# Designing an Antibody Interface on a Winged Helix-Turn-Helix Domain

## The chemical problem

The target is the Ner winged helix-turn-helix DNA-binding domain-containing protein. The site considered here is chemically mixed. Its helices offer histidines, positively charged side chains and a few small apolar spots, while its loops offer aromatic rings and an acidic residue. A binder must therefore place negative charge, positive charge and apolar surface in the right places, often only a few residues apart.

The binder is an antibody Fv, with a heavy chain (H:) and a light chain (L:). Structures and outcomes alike were computed, not measured, so every statement about binding is a prediction drawn from models.

Target sequence: MNEKSASKKASPKDWHRADIVAAVRKAGWSLRKLAKHHGYACATQLTVALDRPWPKGERLIAEAIGTDAQTIWPSRYADKDTTGSNKRNCQQGNRKAA

Starting binder sequence: VH: QVQLVQSGAEVKKPGASVKVSCKASGYTFTGYGMHWVRQAPGQRPEWMGWISSTGRVTKYSQKFQDRVNLTRDTSASTVFMELINLRFEDTAIYYCIRSLRGYPWGQGTLVTVSS VL: EIVLTQSPLSLPVTLGQPASISCRSSQDLRDPGGNTDLNWFQQRPGQSPRRLIYKVSNRDSGVPDRFSGSGSGTDFTLRISRVEAEDIGVYYCMQDLQHTLTFGQGTRLEIK

Predicted complex (target, then binder):
Amino acid sequence: MNEKSASKKASPKDWHRADIVAAVRKAGWSLRKLAKHHGYACATQLTVALDRPWPKGERLIAEAIGTDAQTIWPSRYADKDTTGSNKRNCQQGNRKAA
Amino acid sequence: QVQLVQSGAEVKKPGASVKVSCKASGYTFTGYGMHWVRQAPGQRPEWMGWISSTGRVTKYSQKFQDRVNLTRDTSASTVFMELINLRFEDTAIYYCIRSLRGYPWGQGTLVTVSS
Amino acid sequence: EIVLTQSPLSLPVTLGQPASISCRSSQDLRDPGGNTDLNWFQQRPGQSPRRLIYKVSNRDSGVPDRFSGSGSGTDFTLRISRVEAEDIGVYYCMQDLQHTLTFGQGTRLEIK
């Protein structure tokens, strides 16, 4: 099995969980307050993004901090560094019209 | 109160380009990304792309990725959408939408492509 | 890709009567946070869309109590308990599970 997962797990420098929480606090939020703000019932709902990949939850946290999700979790976005587009969704060839 | 004020209507010929501005006020501009959608006459809104709050990350619809460019100017609290190589089917109202917190929409910019 | 299918596409109603609009998703809209990312928007004639309902059933601030949302899985419903003249317009369901925003075809609400 040829997996880039080993290099990803060997780590781009993801922020430590404690540093993410601190940055959220310094921005005038808490994870609980932010979750409630976006319609999640309890604080643990956004902590899922701290534990595993969830692009929307990552974006909510990053925007609250004032940065980008790939800055906080480089390991989760390493495969996306090559494009800002969905080239694999272009089927049998990249169509210029889209 | 959140306001997204877009630039005025444009009439373009096929093959030209258009750049629509969206000036934001009433919230912390650097705290939110911006979506762009368009709505052709009688059609549903169609997502074109998104630009992050910092402007460093963009995501584009596969349909538009070769023709659309999103940028933002933090000092002017403004996001721009540029669409190149216009076609007749690009005639639509183009909207900016602040990401999250109710998804407030701009007033829309009609772009008409005609020969 | 996620497809949202609305029915009916045209809905004539009498003032004061209820209205019900369905939206079906081609796939489950639950996110890892435990919510279902389905929204309802209203577009009055000549205006930009405005969000009414988020996460299936939560009314946005300033949205009248006569609007309610329900559903689970892939089937969702917007209900207006008593239609008023200001409710004329097109209603869209919208999903925001990931980065993209996907809208249903729209349901045009008309007063008879």

Numbering runs sequentially along each chain shown and does not follow an antibody numbering scheme. Binder residues carry the prefix H: or L:, and residues without a prefix belong to the target.

In the starting model, the heavy chain met the acidic end of the site. H:R56 formed a salt bridge with D68, H:S52 and H:T54 hydrogen-bonded to D68, and H:W50 packed on R59. H:L100 covered L60, and H:R101 lay against H37 and H38. The light chain met the basic and aromatic end. L:D37 and L:D96 formed salt bridges with K56, L:D31 and L:P32 packed on W54, and L:N35 and L:K55 sat by G39 and Y40.

Each variant below was made from the best predicted sequence so far, called the parent sequence. The starting binder was the first parent.

## H:S53R/L:G33S/L:N35L

This variant carried three mutations. H:S53, in CDR-H2, made only slight contact with E63 and T67. L:G33, in CDR-L1, hydrogen-bonded to Q45 through its backbone. L:N35, in the same loop, packed on Y40, and its side chain hydrogen-bonded to the backbone of G39.

In simulations of the complex with the target, the triple variant was predicted to bind less favorably than the parent sequence, which was kept. The new side chains could not be placed reliably, so the model offers no trustworthy contacts to explain the result. Nor can the loss be assigned to any one of the three mutations.

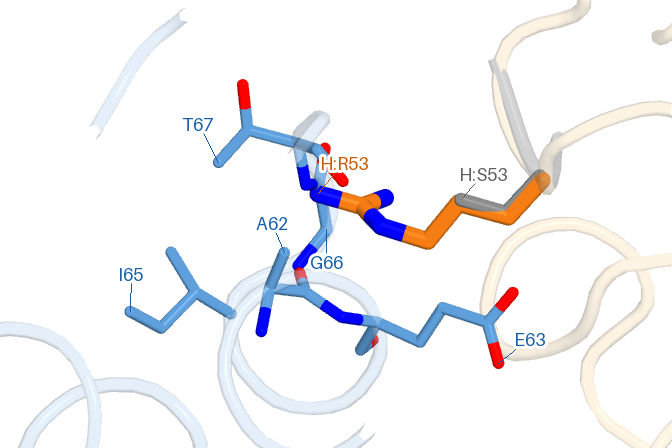
Close-up of H:S53R near target residues A62, E63, I65, G66 and T67, with the old side chain gray, the new one orange and the target's residues blue. In every panel, a dashed line is a polar contact in that particular model; some don't hold up in repeat predictions, and the text doesn't count them.

## H:L100F

H:L100 sits in CDR-H3, where its side chain packed on L60.

Binding to the target after H:L100F was predicted to be much improved, and the variant became the new parent sequence. The phenylalanine packed on K56 and R59 as well as L60. The binder also shifted: H:Y32 now hydrogen-bonded to H37, and the H:R101 side chain bonded to the backbone of H37, while L:D31 lost its bond to Y40 and L:K55 its packing on G39. A likely reason for the gain is that the larger, aromatic side chain covered more of the target.

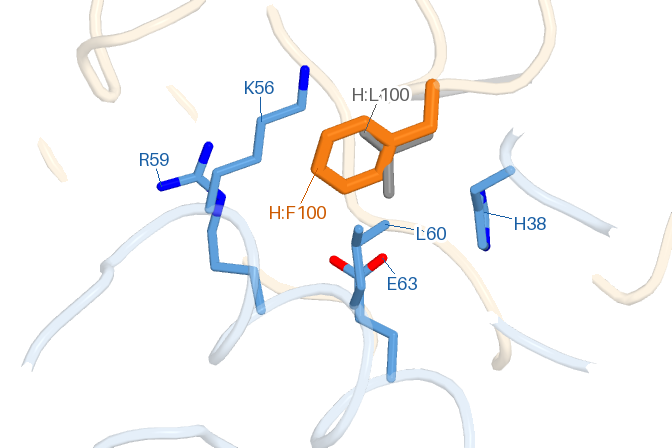
Close-up of H:L100F with target residues H38, K56, R59, L60 and E63.

## L:G33M

L:G33 has no side chain to offer, and its contribution was the backbone hydrogen bond to Q45.

For binding to the target, L:G33M was predicted to be neutral, and the parent sequence was kept. The methionine packed on Q45 and V48, but the backbone bond to Q45 was gone and L:N35 no longer packed on Y40. The new apolar contact may simply have paid for what was lost.

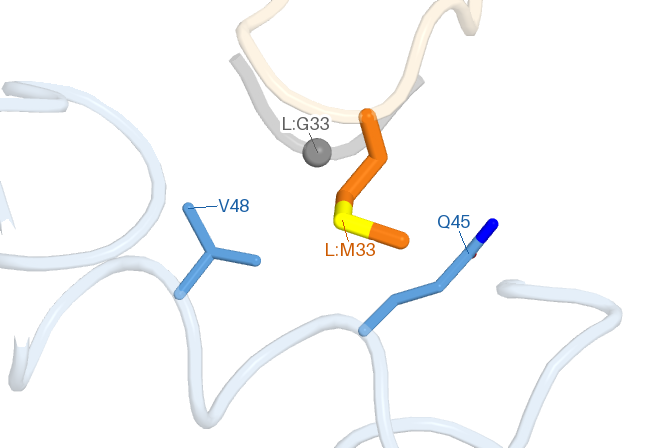
Close-up of L:G33M with target residues Q45 and V48.

## L:P32K

L:P32, in CDR-L1, packed on the ring of W54.

In simulations of the complex with the target, the L:P32K variant was predicted to bind far less favorably than the parent sequence, which stayed in place. Locally the lysine looked well occupied: it still packed on W54, and its side chain hydrogen-bonded to the backbone of P53. Elsewhere the pose moved, and the heavy chain lost both of its hydrogen bonds to H37 and the packing of H:F100 on K56. One plausible reason is charge, since the mutation added a positive group to a region that already holds R52.

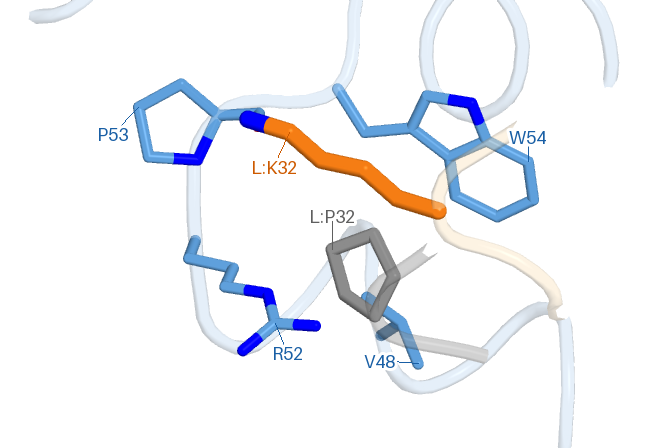
Close-up of L:P32K with target residues V48, R52, P53 and W54.

## H:T54H

H:T54, in CDR-H2, packed on T67 and D68 and hydrogen-bonded to D68.

Binding to the target after H:T54H was predicted to be much reduced, so the parent sequence did not change. The histidine packed on G66 and T67, and its side chain bonded to the backbone of G66, but it no longer touched D68. The bulkier ring probably could not take the place of the small hydroxyl side chain beside that acid.

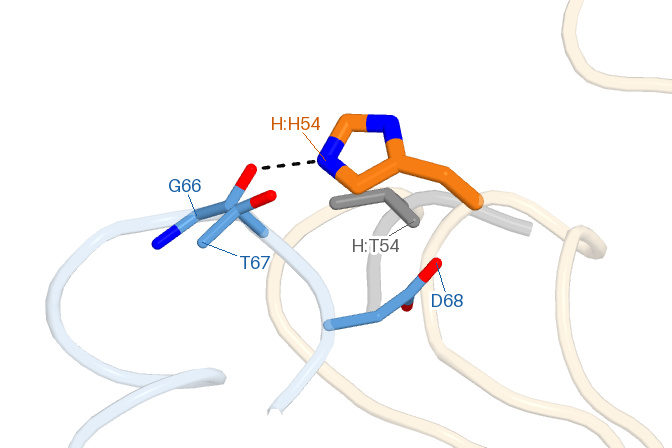
Close-up of H:T54H with target residues G66, T67 and D68.

## H:R56K/L:D31F/L:G33V

Three mutations were combined here. H:R56, in CDR-H2, formed a salt bridge with D68. L:D31, in CDR-L1, packed on W54. L:G33 supplied its backbone bond to Q45.

For binding to the target, the combination was predicted to be strongly detrimental, and the parent sequence was retained. None of the three new side chains had a dependable position in the model. The cause therefore remains open, and the result does not show that lysine is a poor substitute for arginine at H:56.

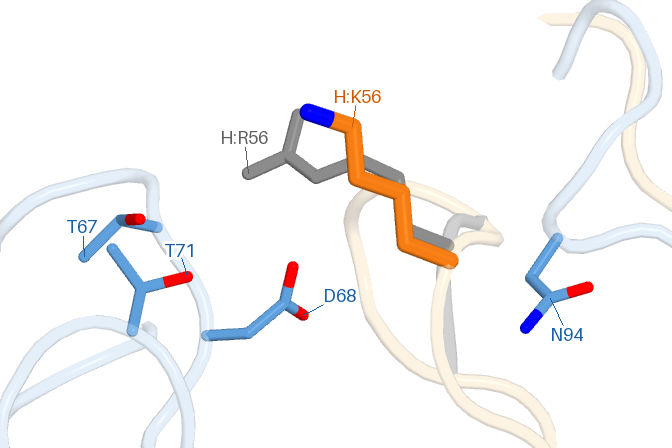
Close-up of H:R56K near target residues T67, D68, T71 and N94.

## H:F100V

H:F100 packed on K56, R59 and L60 in the parent sequence.

In simulations of the complex with the target, the H:F100V variant was predicted to bind less favorably than the parent sequence, which was carried forward. The valine kept L60 and reached H38, but it left K56 and R59 uncovered, and H:R101 no longer packed on H38. Valine is apolar too, so the likely shortfall is in size and aromatic surface.

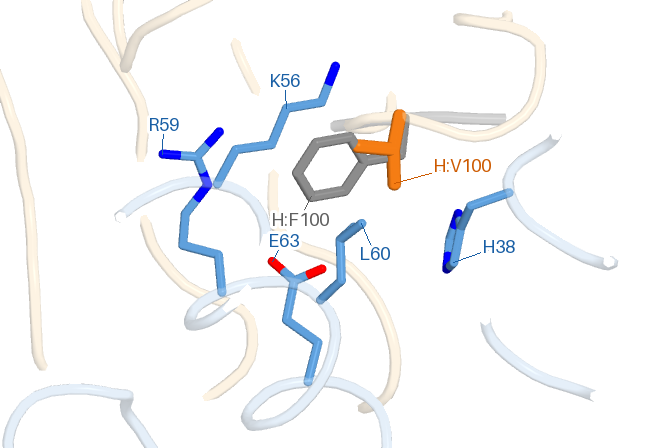
Close-up of H:F100V with target residues H38, K56, R59, L60 and E63.

## H:Y32Q

H:Y32, in CDR-H1, hydrogen-bonded to H37.

Binding to the target after H:Y32Q was predicted to be much reduced, and the parent sequence was kept. The glutamine made only a marginal contact with E63. H:F100 also swung away from K56, R59 and L60 to pack on H37, while L:D31 and L:K55 regained contacts with Y40 and G39. Glutamine can form hydrogen bonds but has no ring, which suggests that tyrosine's larger aromatic side chain helped hold this arrangement.

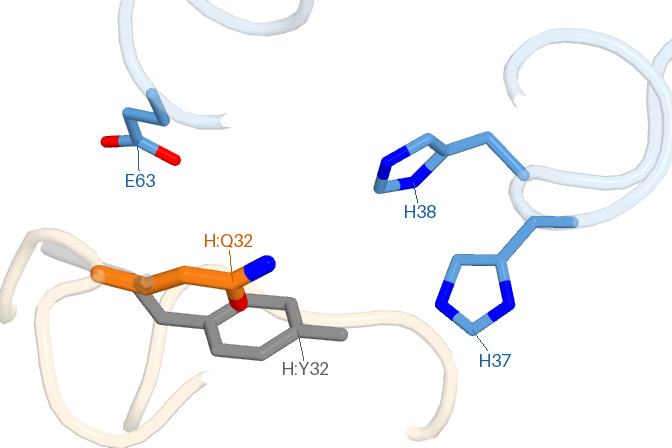
Close-up of H:Y32Q with target residues H37, H38 and E63.

## H:Y32G

The same tyrosine, with its hydrogen bond to H37, was next replaced by glycine, which has no side chain.

For binding to the target, H:Y32G was predicted to be strongly detrimental, and the parent sequence again remained. Little more than a graze against E63 was left at this position. H:F100 once more lost K56, R59 and L60, and new light-chain hydrogen bonds to Y40 and K56 did not make up for it. Removing the whole side chain probably cost both the contact with H37 and support for the heavy-chain pose.

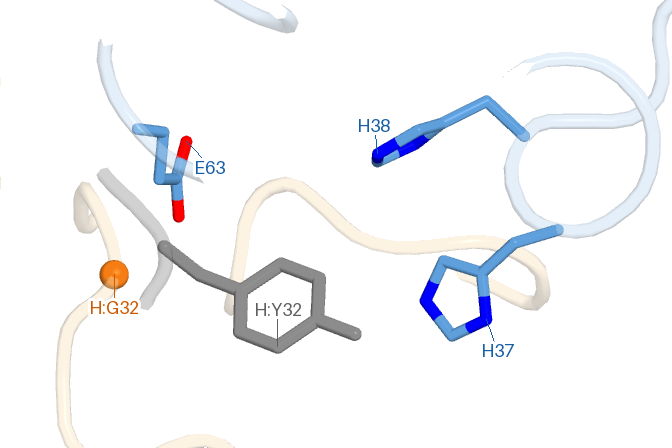
Close-up of H:Y32G with target residues H37, H38 and E63.

## H:S53P/H:T58S/L:D96E

Two of these mutations were in CDR-H2: H:S53 lay loosely against E63 and T67, and H:T58 was only just within reach of N89. The third was in CDR-L3, where L:D96 formed a salt bridge with K56.

In simulations of the complex with the target, this variant was predicted to bind less favorably than the parent sequence, which was kept. On paper it gained contacts: H:P53 packed on E63, and H:S58 hydrogen-bonded to N89 and, backbone to backbone, to K87. The longer acid L:E96, however, paired with R59 instead of K56. That exchange may have mattered, but the three mutations were not separated.

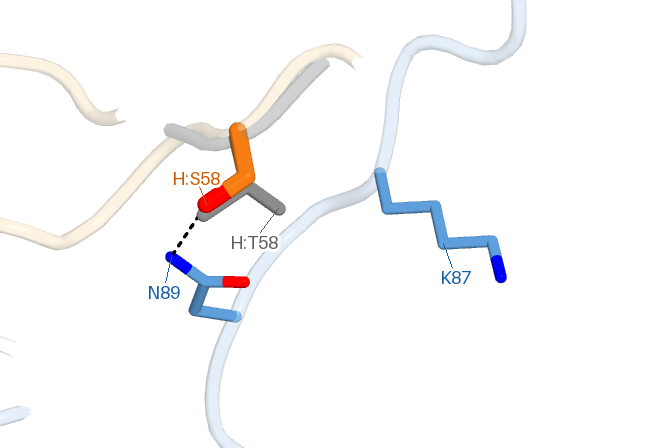
Close-up of H:T58S with target residues K87 and N89.

## H:G55L

H:G55, in CDR-H2, had no steady contact with the target, although its neighbours H:T54 and H:R56 both met D68.

Binding to the target after H:G55L was predicted to be much reduced, and the parent sequence stayed. The leucine found no steady contact either, and the shifted pose lost the bond between H:Y32 and H37. The contacts do not fully explain so large an effect, though a bulky apolar side chain may have disturbed the loop.

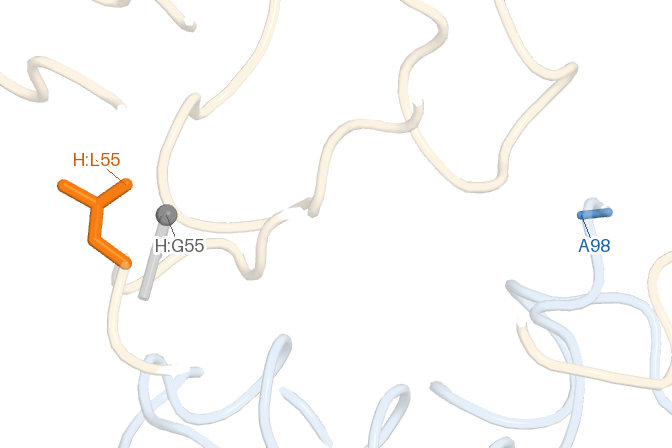
Close-up of H:G55L with target residue A98.

## L:D37N

L:D37, in CDR-L1, formed a salt bridge with K56.

For binding to the target, L:D37N was predicted to be strongly detrimental, and the parent sequence was retained. The asparagine made no steady contact with the target, and the backbone bond from L:G33 to Q45 disappeared as well. Asparagine is close to aspartate in size but carries no charge, so the lost attraction to K56 is the likely reason.

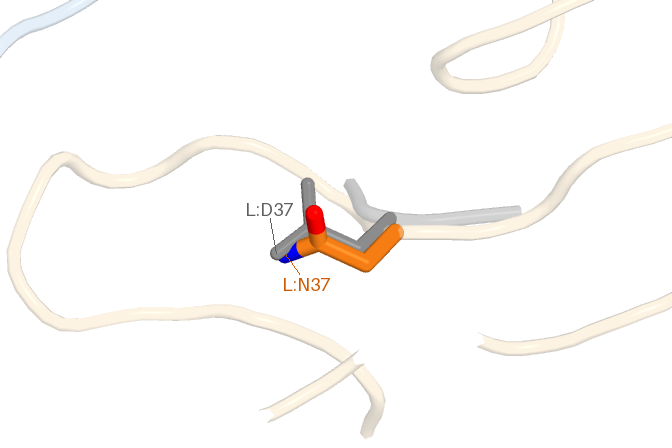
Close-up of L:D37N, with no target residue close enough to be drawn.

## H:R101S

H:R101, in CDR-H3, packed on H37 and H38, and its side chain hydrogen-bonded to the backbone of H37.

In simulations of the complex with the target, the H:R101S variant was predicted to bind less favorably than the parent sequence, which was kept. The serine scarcely reached either histidine, and H:Y32 lost its bond to H37, while L:D31 and L:K55 regained contacts with Y40 and G39. The short side chain was probably too small to cover the histidines.

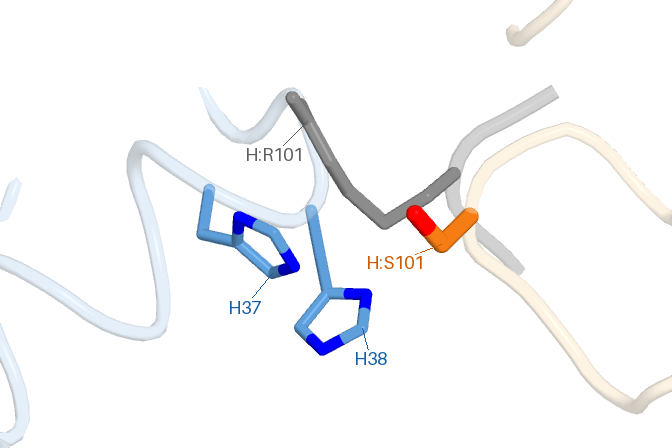
Close-up of H:R101S with target residues H37 and H38.

## H:V57T/H:R101I/L:G33S

H:V57, in CDR-H2, packed on D68 and Q70. H:R101 made the contacts with H37 and H38 just described. L:G33 held Q45 through its backbone.

Binding to the target after these three mutations was predicted to be improved, and the variant became the new parent sequence. H:T57 hydrogen-bonded to D68. H:I101 still packed on both histidines, without the arginine's hydrogen bond. L:S33 kept the backbone bond to Q45 and added packing on Q45, V48 and W54. Each change fits its surroundings, but the gain belongs to the set, since none was tested alone.

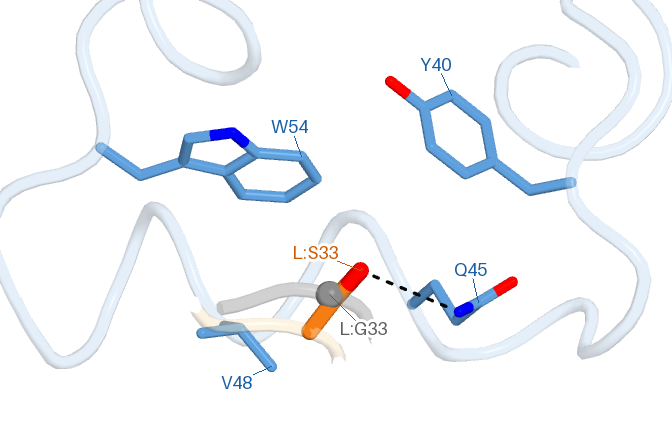
Close-up of L:G33S with target residues Y40, Q45, V48 and W54.

## L:T100P

L:T100, in CDR-L3, had no steady contact with the target.

For binding to the target, L:T100P was predicted to be beneficial, and the mutation was carried into the parent sequence. The proline did not touch the target steadily either, although the pose shifted. The contacts give no explanation. An effect on the shape of the loop is possible, but unproven.

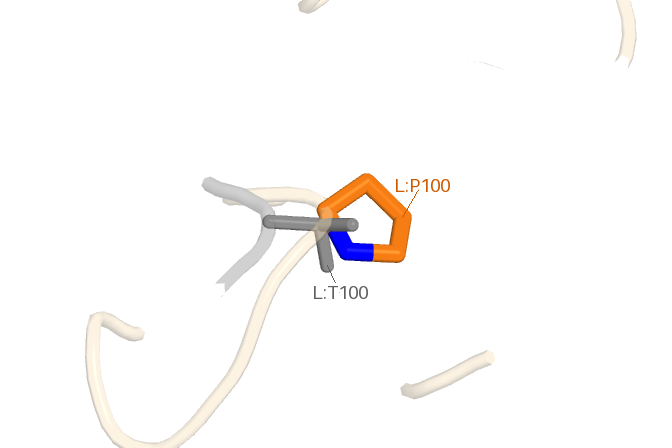
Close-up of L:T100P, with no target residue close enough to be drawn.

## L:S33D

L:S33 packed on Q45, V48 and W54 and hydrogen-bonded to Q45 through its backbone.

In simulations of the complex with the target, the L:S33D variant was predicted to bind far less favorably than the parent sequence, which remained in place. The aspartate still packed on Q45 and W54 but lost V48 and the backbone bond, and L:P32 lost its packing on R52. A negative charge is probably a poor fit beside apolar V48.

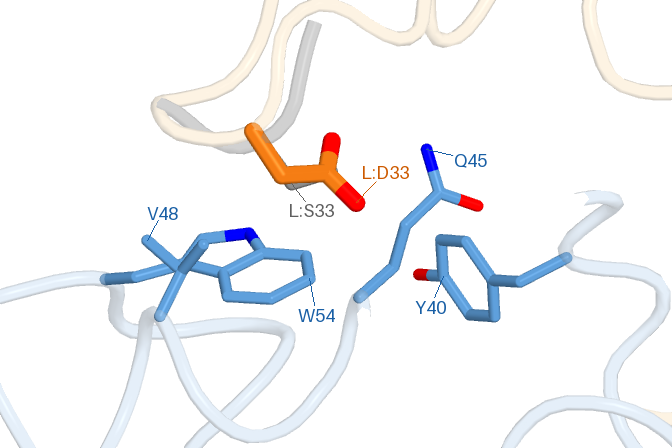
Close-up of L:S33D with target residues Y40, Q45, V48 and W54.

## L:S33V/L:D37H/L:Y54D

L:S33 had the contacts just described, and L:D37 its salt bridge with K56. L:Y54, a framework residue, came only marginally close to G39.

Binding to the target after this triple mutation was predicted to be much reduced, and the parent sequence was kept. The new side chains had no reliable placement. Loss of the acid at L:37 would agree with the L:D37N result, but the other two mutations may have contributed.

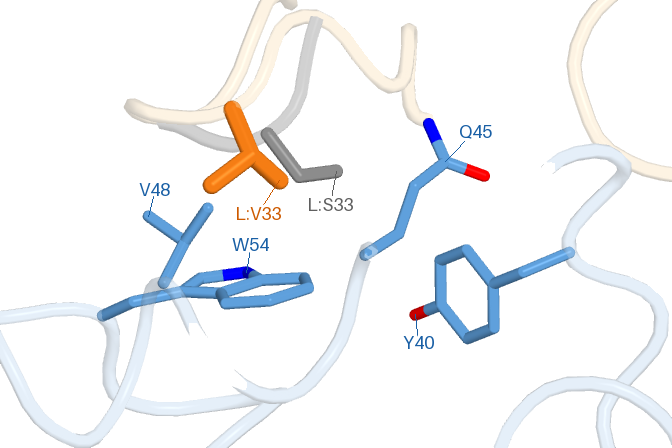
Close-up of L:S33V near target residues Y40, Q45, V48 and W54.

## L:N35L

L:N35 now packed on Y40 and hydrogen-bonded to Q45.

For binding to the target, L:N35L was predicted to be neutral, and the parent sequence stood. The leucine packed on both Y40 and Q45. L:S33 gained packing on Y40 but lost V48 and its backbone bond to Q45, and L:P32 lost R52. Added apolar contact may have offset the lost polar ones.

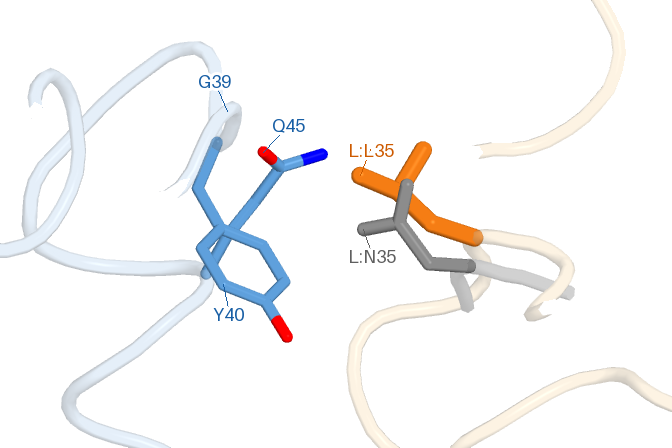
Close-up of L:N35L with target residues G39, Y40 and Q45.

## The final sequence

The best predicted sequence combined H:V57T, H:L100F, H:R101I, L:G33S and L:T100P, and it was predicted to bind far better than the starting binder.

Final binder sequence: VH: QVQLVQSGAEVKKPGASVKVSCKASGYTFTGYGMHWVRQAPGQRPEWMGWISSTGRTTKYSQKFQDRVNLTRDTSASTVFMELINLRFEDTAIYYCIRSFIGYPWGQGTLVTVSS VL: EIVLTQSPLSLPVTLGQPASISCRSSQDLRDPSGNTDLNWFQQRPGQSPRRLIYKVSNRDSGVPDRFSGSGSGTDFTLRISRVEAEDIGVYYCMQDLQHPLTFGQGTRLEIK

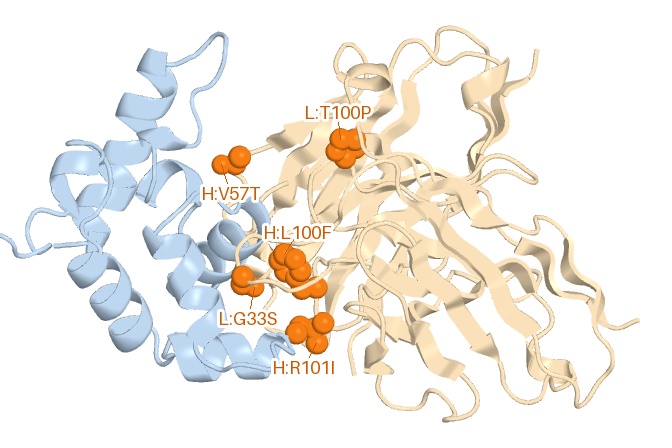
The whole final complex, with the target pale blue, the binder pale orange and the side chains that differ from the starting binder shown as orange spheres.

## What this target wants from a binder

The predictions favored a large aromatic side chain at H:100, over K56, R59 and L60. Phenylalanine was predicted to far surpass leucine, and valine to fall short of phenylalanine. The predictions also favored keeping tyrosine at H:32, by H37, because both glutamine and glycine were costly in the models and dislodged H:F100.

Beside D68, the model called for small hydroxyl side chains and a positive charge. H:T54 should stay, since histidine lost the acid. H:T57 and H:R56 suit the same spot chemically, but neither was tested in isolation. H:G55 is best left small, as leucine was predicted to do great harm without touching the target.

At H:101, a side chain large enough to cover H37 and H38 seems to be needed. Serine was too short, and isoleucine appeared in a variant predicted to be improved, alongside two other mutations.

Facing K56, the light chain needs a negative charge at L:37, where even asparagine was predicted to fail. L:D96 also pairs with K56, though its replacement by glutamate was tested only in company. Near W54 and R52, L:P32 was predicted to be far better than lysine, so added positive charge is best avoided there.

At L:33, next to Q45 and V48, a small uncharged residue is a sensible choice. In the predictions, serine was part of one improved set and one poorer set, methionine was neutral in an earlier parent, and aspartate was strongly unfavorable. L:35 accepted either asparagine or leucine in the last parent. Finally, L:T100P is a reminder that a residue with no steady target contact can still change the predicted binding, for reasons the contacts do not show.